Scientist: A tryptophan sits on one of the target's strands, in a site lined with acidic residues. The target is a DUF2087 domain-containing protein from Bacillota, and the binder is a nanobody.

Target sequence: MEQKLNIKRFLDDSGRITQLPQKQKVRYALLEYLAEKFEIDCSYTERDVNDICNKWHTFEDYFLLRRELVDNGLLCRERDDSIYWKVPINTKERKVNDEY

Starting binder: EVQLLESGGGEVQPGGSLRLSCAASGFTISSYLTSWYRQAPGKQREWVSVISPGGITAYAESVKGRFTISRDNAKNTLYLQMSSLRAEDTAVYYCAKLKSISGPSGYTYWGQGTLVTVKP

Folding the sequences together gives this model.
Amino acid sequence: MEQKLNIKRFLDDSGRITQLPQKQKVRYALLEYLAEKFEIDCSYTERDVNDICNKWHTFEDYFLLRRELVDNGLLCRERDDSIYWKVPINTKERKVNDEY
Amino acid sequence: EVQLLESGGGEVQPGGSLRLSCAASGFTISSYLTSWYRQAPGKQREWVSVISPGGITAYAESVKGRFTISRDNAKNTLYLQMSSLRAEDTAVYYCAKLKSISGPSGYTYWGQGTLVTVKP
């Protein structure tokens, strides 16, 4: 499947995520979209991450979104959760898709 | 005044090794995210590696398994150990003190860079 999935049906008019579907490909595409709201060369506190997640979704579950970002390798964090940062290393599927 | 000074660049054959150093002053290196970046001629600067205050590291896919970031807190110095060097690793390498989104002043600080050339 084209990795540029149509995620617009899961976004409102302001670009906020309205639901996180169970289908893994679409779910991951939404998480990648959310990760794009983070800068690569910047550190974030846990509160900063929560605030960004809150800005970009509508269903009052920033815990889920933060956990999913970390579990899917889109953010890294310290063991004590004091600092988060974006990991720009998960780009190989996009490069492979360009070759197809 | 925050300063970062890279050294250790030079010419090396493919498959060779180099160790880059970044001497930091004006801040404690172990209190911030610090990173290596590189820029090849005609290309955008790209991220290479990062080390967190707690010692957690990450690497760009293109350098995983070949490069190792480390630091010596007593010398306030960041390192990049490069091995199995390839022609595509030719670039100017920069170290950086990364900004914090919530911190005072939102600036990332850069060194002047050190040139690495991998020639057959």
């Amino acid at each position: 499947m084209e990795q540029k999935l149509n995620i617009k049906r899961f976004l409102d008019d302001s670009g906020r995520i309205t639901q996180l579907p169970q289908k893994q490909k679409v779910r991951y595409a939404l998480l990648e979209y959310l990760a794009e709201k983070f800068e690569i060369d910047c550190s974030y506190t846990e509160r900063d991450v929560n605030d960004i997640c809150n800005k970009w979704h509508t269903f009052e579950d920033y815990f889920l979104l933060r956990r999913e970002l970390v579990d899917n390798g889109l953010l890294c964090r310290e063991r004590d959760d004091s600092i988060y940062w974006k990991v720009p290393i998960n780009t190989k599927e996009r490069k492979v898709n360009d070759e197809y | 005044e925050v300063q970062l000074l890279e050294s250790g660049g030079g010419e090396v054959q493919p498959g060779g090794s180099l160790r880059l150093s970044c001497a930091a002053s004006g801040f404690t290196i172990s209190s911030y995210l610090t990173s290596w970046y590189r820029q090849a001629p005609g290309k955008q600067r790209e991220w290479v590696s990062v080390i967190s205050p707690g010692g957690i590291t990450a690497y760009a896919e293109s350098v995983k398994g070949r490069f190792t970031i480390s630091r010596d807190n007593a010398k306030n110095t960041l390192y990049l150990q490069m091995s199995s060097l390839r022609a595509e690793d030719t670039a100017v390498y920069y170290c950086a003190k990364l900004k914090s989104i919530s911190g005072p002043s939102g600036y990332t600080y850069w060194g002047q860079g050190t040139l690495v050339t991998v020639k057959p």

How do they meet?

Colleague: Every structure and outcome here comes from a prediction model, so real binding may differ. The binder's CDR2 lies against that tryptophan, W85, while CDR3 pairs backbone to backbone with the target's S43. Numbering is sequential along each chain, with no antibody scheme. Positions refer to the binder, and names like W85 to the target unless I say otherwise. Each mutant is compared with the template, the best design so far.

Scientist: Take L to P at position 33 and I to A at position 101. The leucine rests on S43 and W85, and the isoleucine on C42, Y44 and D48. Would this mutant bind less well than the template?

Colleague: Yes, less well, by prediction. It has no reliable pose, so I can only infer that lost hydrophobic packing is involved.

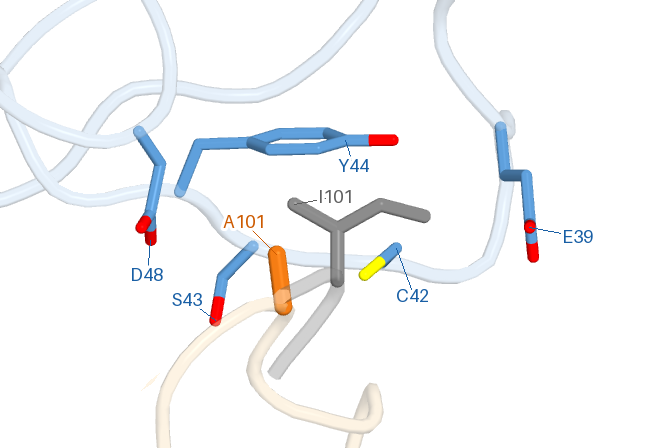
I to A at position 101, with the old side chain gray, the new one orange, and target residues including C42, Y44 and D48 blue. Each close-up shows one of several predicted models, with close polar atoms joined by dashes; some don't hold up in repeat predictions, and the text doesn't count them.

Scientist: Now pair L to P at position 33 with S to T at position 100, where serine only grazes C42 and S43. Say whether that raises binding.

Colleague: It doesn't; predicted binding falls sharply, again without a dependable pose. Proline, which restricts the backbone, is the shared suspect, though it isn't tested alone.

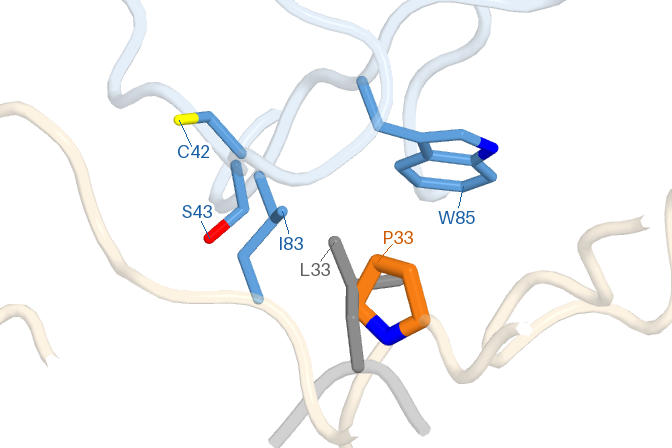
L to P at position 33, near the target's S43 and W85.

Scientist: I'm thinking about S to G at position 52 with I to F at position 101. The serine hydrogen-bonds to E78 and touches W85. Worth it?

Colleague: Not for binding; no real change is expected. Phenylalanine keeps the isoleucine's contacts and reaches I52, but glycine hardly meets E78. A gain and a loss may cancel. The template stays.

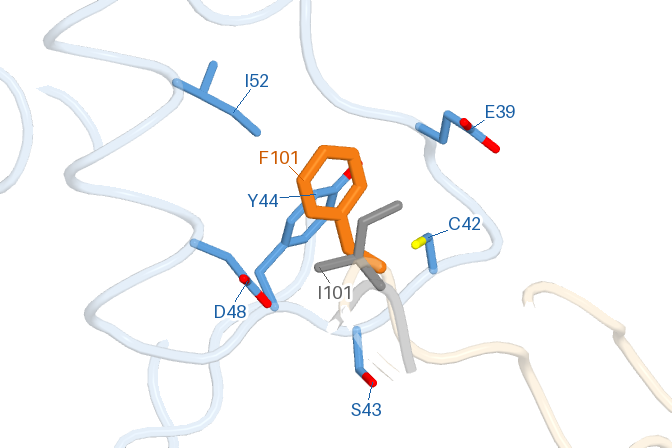
I to F at position 101, among the target's Y44, D48 and I52.

Scientist: Estimate whether A to Q at position 58 improves, impairs or maintains binding. The alanine has no consistent contact.

Colleague: Likely improves. Glutamine lies against W85 and hydrogen-bonds to it, so its length and polar tip seem to bridge a gap that alanine leaves open. This becomes the template.

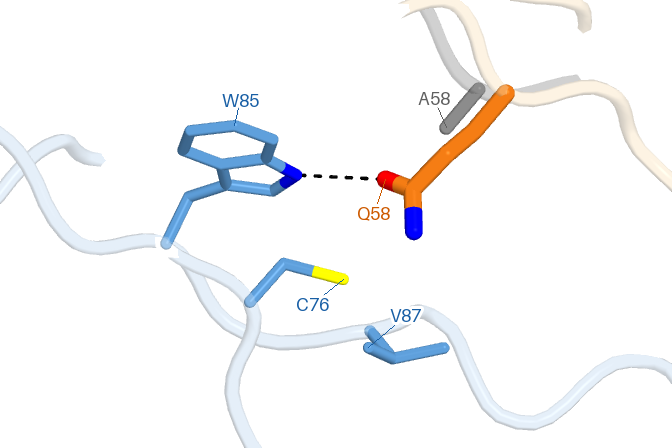
A to Q at position 58, beside the target's C76, W85 and V87.

Scientist: Next are L to F at position 33 and P to I at position 53. Both old residues touch I83, and the leucine also meets S43 and W85. Can you tell me whether affinity improves?

Colleague: No, predicted affinity drops steeply, and no trustworthy pose emerges. Extra bulk could crowd the target's strand, or CDR2 could need proline's rigidity.

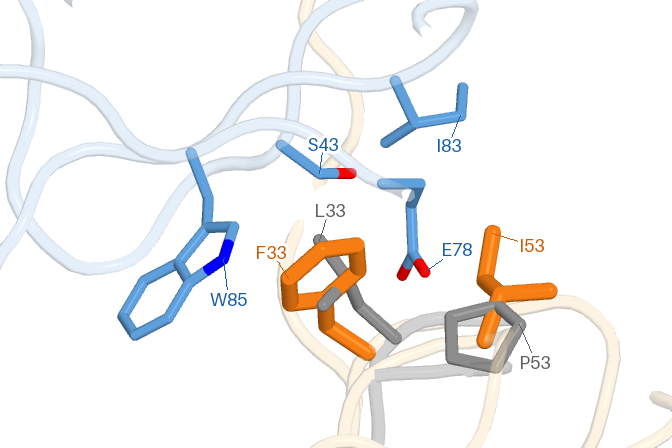
L to F at position 33 and P to I at position 53, near the target's I83 and W85.

Scientist: Consider K to R at position 99 with I to F at position 101. The lysine forms a salt bridge with E39, and both residues touch C42 and pair with the S43 backbone. Would this bind less well?

Colleague: No, it is predicted to bind better, and both mutations join the template. Arginine preserves the lysine's contacts, phenylalanine adds I52, and the binder's S100 gains a hydrogen bond to S43. The ring plausibly covers that patch more fully, but the credit can't be divided.

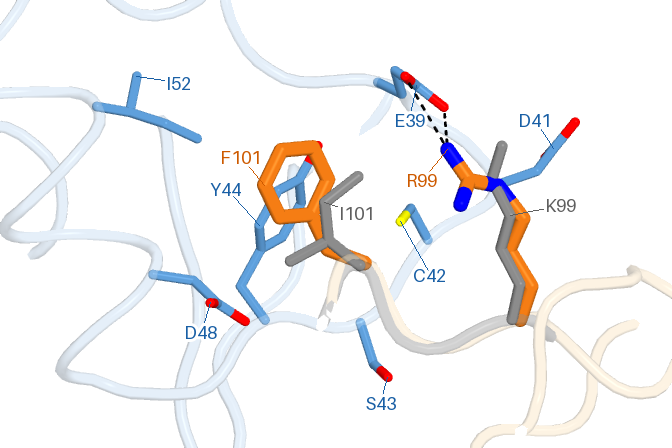
K to R at position 99 and I to F at position 101, with the target's E39, Y44 and I52.

Scientist: Say whether L to G at position 98 with T to H at position 108 raises binding. The leucine leans on D41, and the threonine hydrogen-bonds to its backbone.

Colleague: It does, in the model, and both are carried forward. Glycine scarcely reaches D41, but histidine touches and hydrogen-bonds to it. The binder's S35 now bonds to D41 too, and its L33 settles against D41 and C42. Removing bulk may let polar partners close around the aspartate, although either mutation could drive the gain.

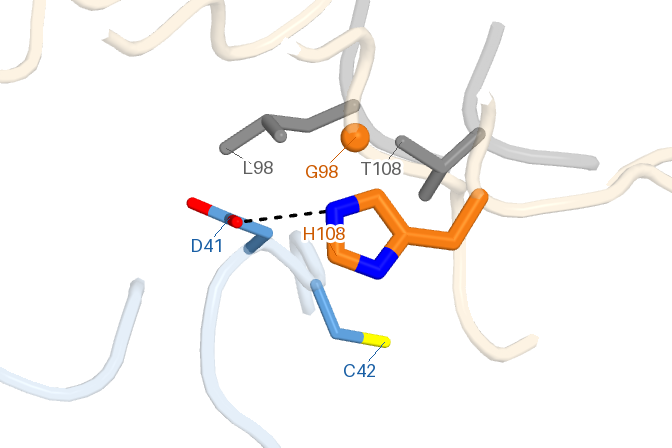
L to G at position 98 and T to H at position 108, beside the target's D41 and C42.

Scientist: What about Q to A at position 58 and F to I at position 101? The glutamine currently meets C76 and W85, and the ring covers C42, Y44, D48 and I52. Worth it?

Colleague: Probably not; binding is predicted to fall. Alanine loses the glutamine's contacts, and isoleucine falls short of I52, which suggests reach matters at one or both places.

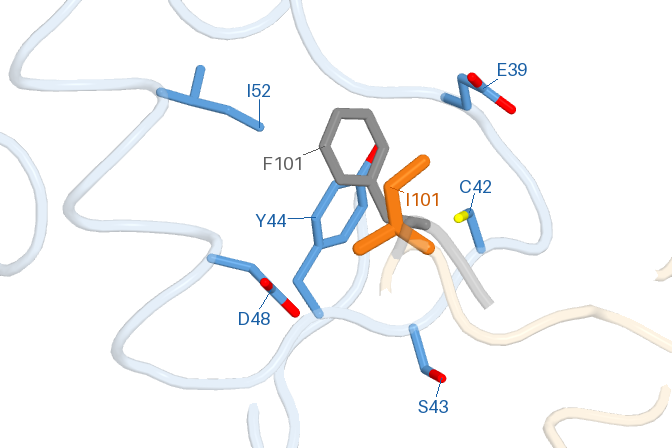
F to I at position 101, near the target's Y44, D48 and I52.

Scientist: Estimate the effect of S to R at position 52 with R to M at position 99. The serine bonds to E78 next to W85, and the arginine pairs with E39.

Colleague: It likely impairs binding badly. The model can't place this mutant with confidence. Arginine may be too large for the serine's spot despite the nearby acid, and methionine can't form a salt bridge.

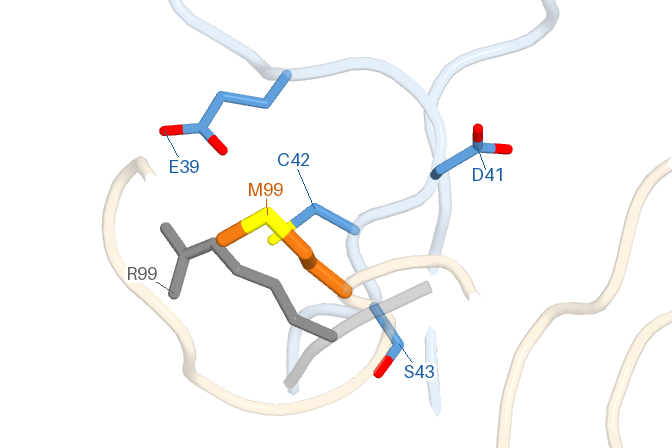
R to M at position 99, overlaid on the template's pose, near the target's E39 and C42.

Scientist: At those same contacts, does S to W at position 52 with R to I at position 99 improve affinity?

Colleague: No, computed affinity drops a long way, and the pose is again uncertain. Crowding at position 52 would fit both mutants, but neither isolates it.

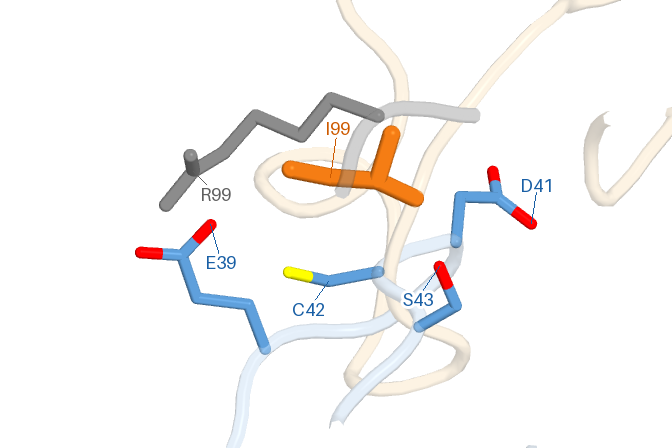
R to I at position 99, overlaid on the template's pose, near the target's E39 and C42.

Scientist: Would S to I at position 100 bind less well? That serine hydrogen-bonds to S43.

Colleague: No, about as well, the model says. Isoleucine merely brushes C42 and S43, so the serine's bond appears dispensable. The template is unchanged.

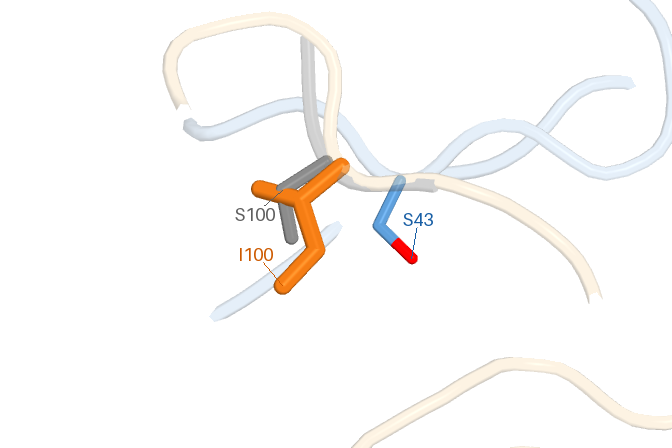
S to I at position 100, beside the target's S43.

Scientist: Say whether S to N at position 35 with R to V at position 99 raises binding. The serine bonds to D41, while the arginine bridges to E39 and pairs with the backbones of D41 and S43.

Colleague: It doesn't; predicted binding is flat, and neither is kept. Asparagine still bonds to D41, though the binder's H108 no longer does. Valine loses the salt bridge but retains the backbone pairing, which may matter more here than charge.

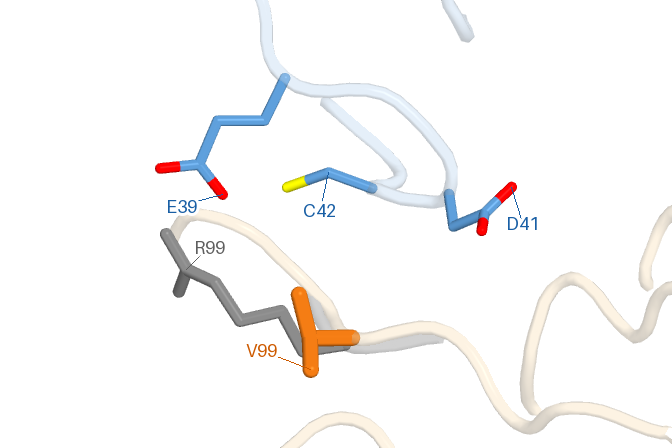
R to V at position 99, near the target's E39, D41 and C42.

Scientist: I'm weighing L to D at position 33 with S to I at position 102. The leucine touches D41, C42, S43 and W85, and the serine hydrogen-bonds to D48. Worth it?

Colleague: Probably not; a large loss is predicted, with no credible pose. Aspartate might repel D41, and isoleucine has no hydroxyl to offer D48.

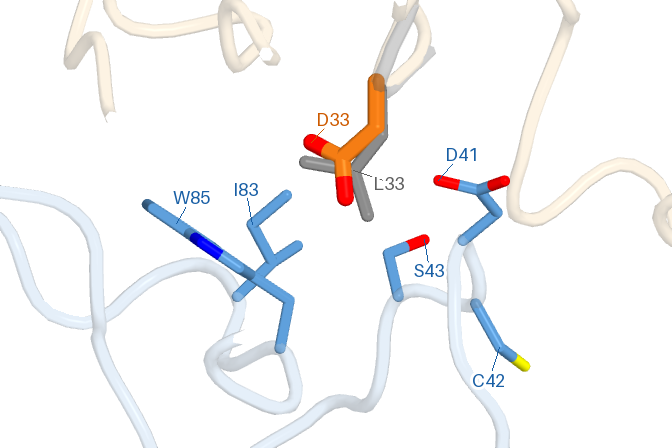
L to D at position 33, overlaid on the template's pose, near the target's D41 and W85.

Scientist: Estimate what R to K at position 99 with F to G at position 101 does. These residues supply the E39 salt bridge and the packing around Y44.

Colleague: It likely impairs binding. Lysine keeps the arginine's contacts, whereas glycine keeps only the backbone bond to S43. The binder's S100 and S102 also lose their hydrogen bonds. The missing ring is the likelier cause, perhaps through a looser loop.

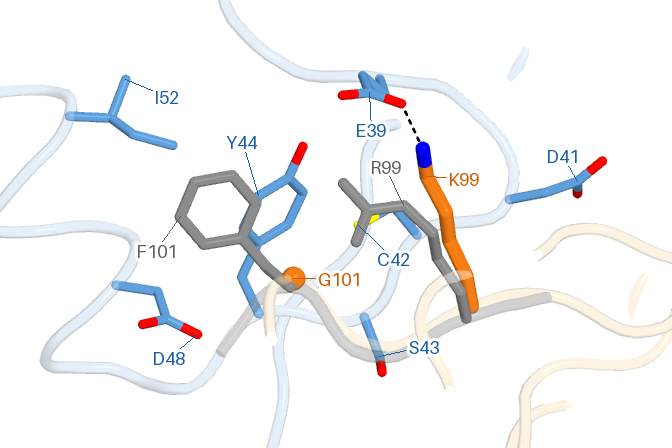
R to K at position 99 and F to G at position 101, with the target's E39, Y44 and I52.

Scientist: Now combine F to G at position 101 with L to I at position 33, where leucine spans D41, C42, S43 and W85. Does affinity improve?

Colleague: No, it is expected to drop greatly. The ring's packing disappears again, and isoleucine holds D41 and C42 but misses S43 and W85. Leucine's particular branching may therefore matter.

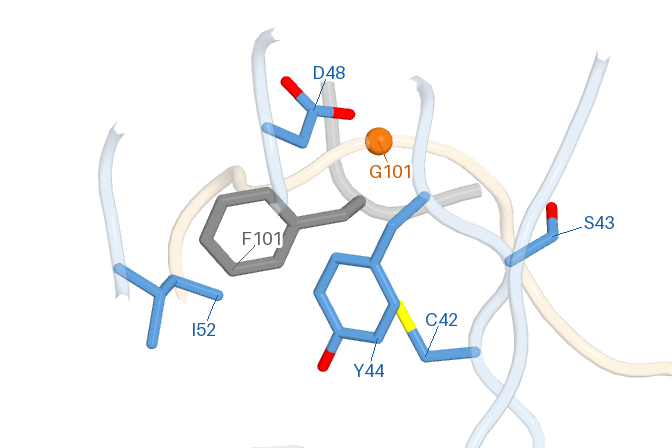
F to G at position 101, near the target's C42, Y44 and I52.

Scientist: Would L to P at position 33 with G to L at position 98 bind less well? That replaces the same leucine, plus a glycine that just skims D41.

Colleague: Yes, far less well in the prediction. Proline touches only S43 and I83. The restored leucine lies on D41 and C42, and the binder's S35 loses its bond to D41. Both losing W85 contact and crowding D41 could contribute.

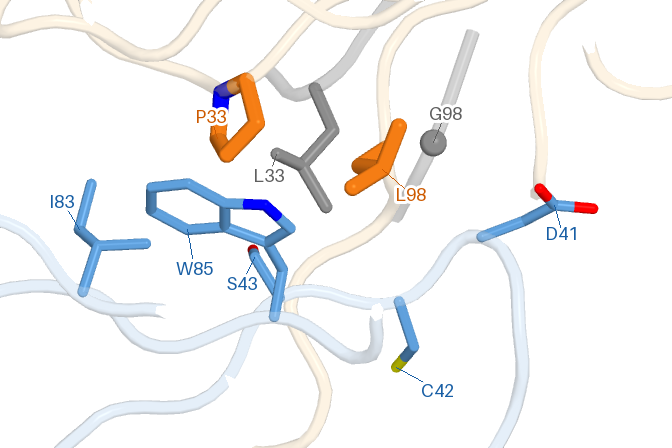
L to P at position 33 and G to L at position 98, with the target's D41, S43 and W85.

Scientist: Say whether P to K at position 53 with Q to W at position 58 raises binding. The proline sits on I83, and the glutamine touches C76 and bonds to W85.

Colleague: It doesn't; it lowers predicted binding severely. With no settled pose, contacts can't explain why. Tryptophan may not fit the glutamine's space, or lysine may suit the nonpolar I83 poorly.

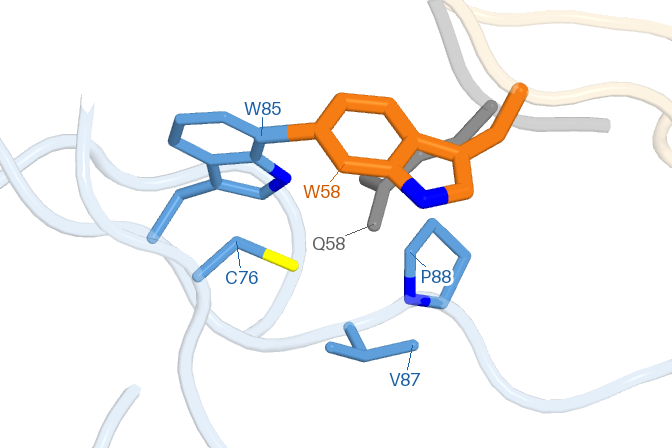
Q to W at position 58, among the target's C76, W85, V87 and P88.

Scientist: How about G to E at position 54 with G to M at position 98? The first glycine's backbone bonds to E78, and the second lies at the edge of D41. Worth it?

Colleague: Probably not; binding is predicted to fall heavily. Glutamate keeps the backbone bond and adds contacts with R79, but brings negative charge close to E78 and D80. Methionine covers D41 and C42, while the binder's L33 and S35 lose their contacts there. Repulsion and displacement are both plausible.

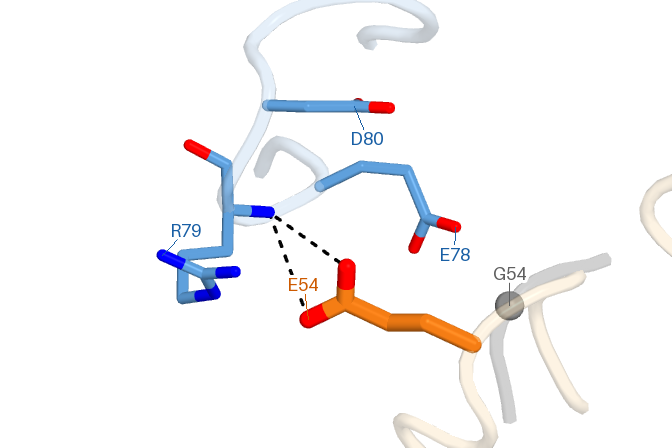
G to E at position 54, beside the target's E78, R79 and D80.

Scientist: Estimate the effect of L to W at position 33 alone, where leucine fits between W85 and the stretch from D41 to S43.

Colleague: It likely impairs binding drastically, and no convincing pose remains. The large ring probably overfills that space.

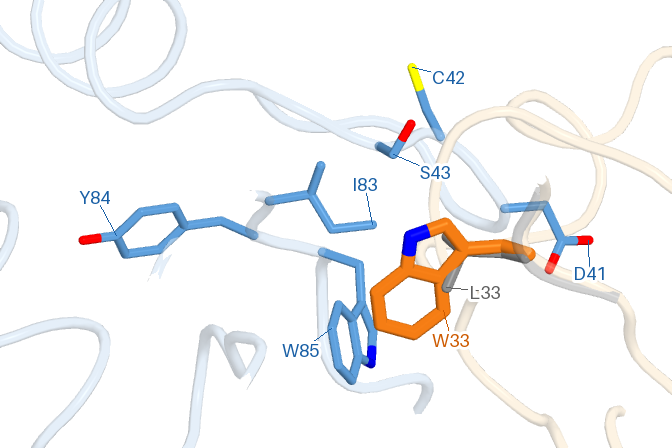
L to W at position 33, overlaid on the template's pose, near the target's S43, I83 and W85.

Scientist: Which design comes out best?

Colleague: The template carrying A to Q at position 58, L to G at position 98, K to R at position 99, I to F at position 101 and T to H at position 108. It is predicted to bind far better than the starting design, with a confidently modelled interface.

Final binder: EVQLLESGGGEVQPGGSLRLSCAASGFTISSYLTSWYRQAPGKQREWVSVISPGGITQYAESVKGRFTISRDNAKNTLYLQMSSLRAEDTAVYYCAKGRSFSGPSGYHYWGQGTLVTVKP

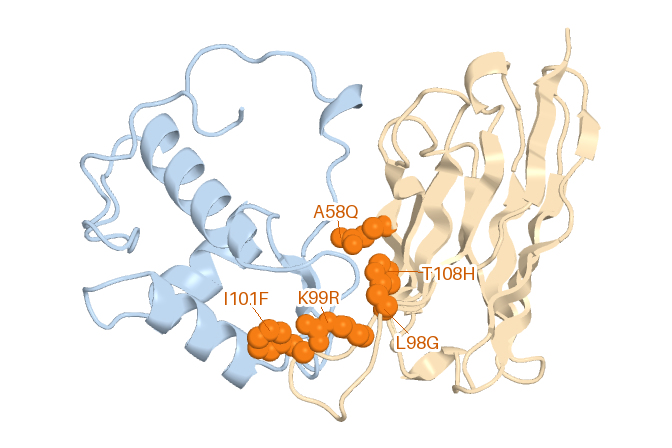
The final complex, with the target pale blue, the binder pale orange, and side chains that differ from the start as orange spheres.

Scientist: So what does this target want from a binder?

Colleague: Around W85, the predictions favor leucine at position 33 and a hydrogen-bonding glutamine at 58. In CDR2, they favor keeping a small residue at 52, proline at 53 and glycine at 54.

Along CDR3, they favor backbone pairing with D41 and S43, phenylalanine at 101 reaching I52, and serine at 102 bonding to D48. Positions 99 and 100 look more tolerant of side-chain changes. D41 seems best served by glycine at 98, leaving room for hydrogen bonds from the binder's S35, Y37 and H108.

Most mutations come in pairs, so individual roles remain inferences. Still, the predictions argue against replacing the leucine at 33, adding bulk at 52 or 98, shrinking 101, or placing acidic side chains beside the target's own.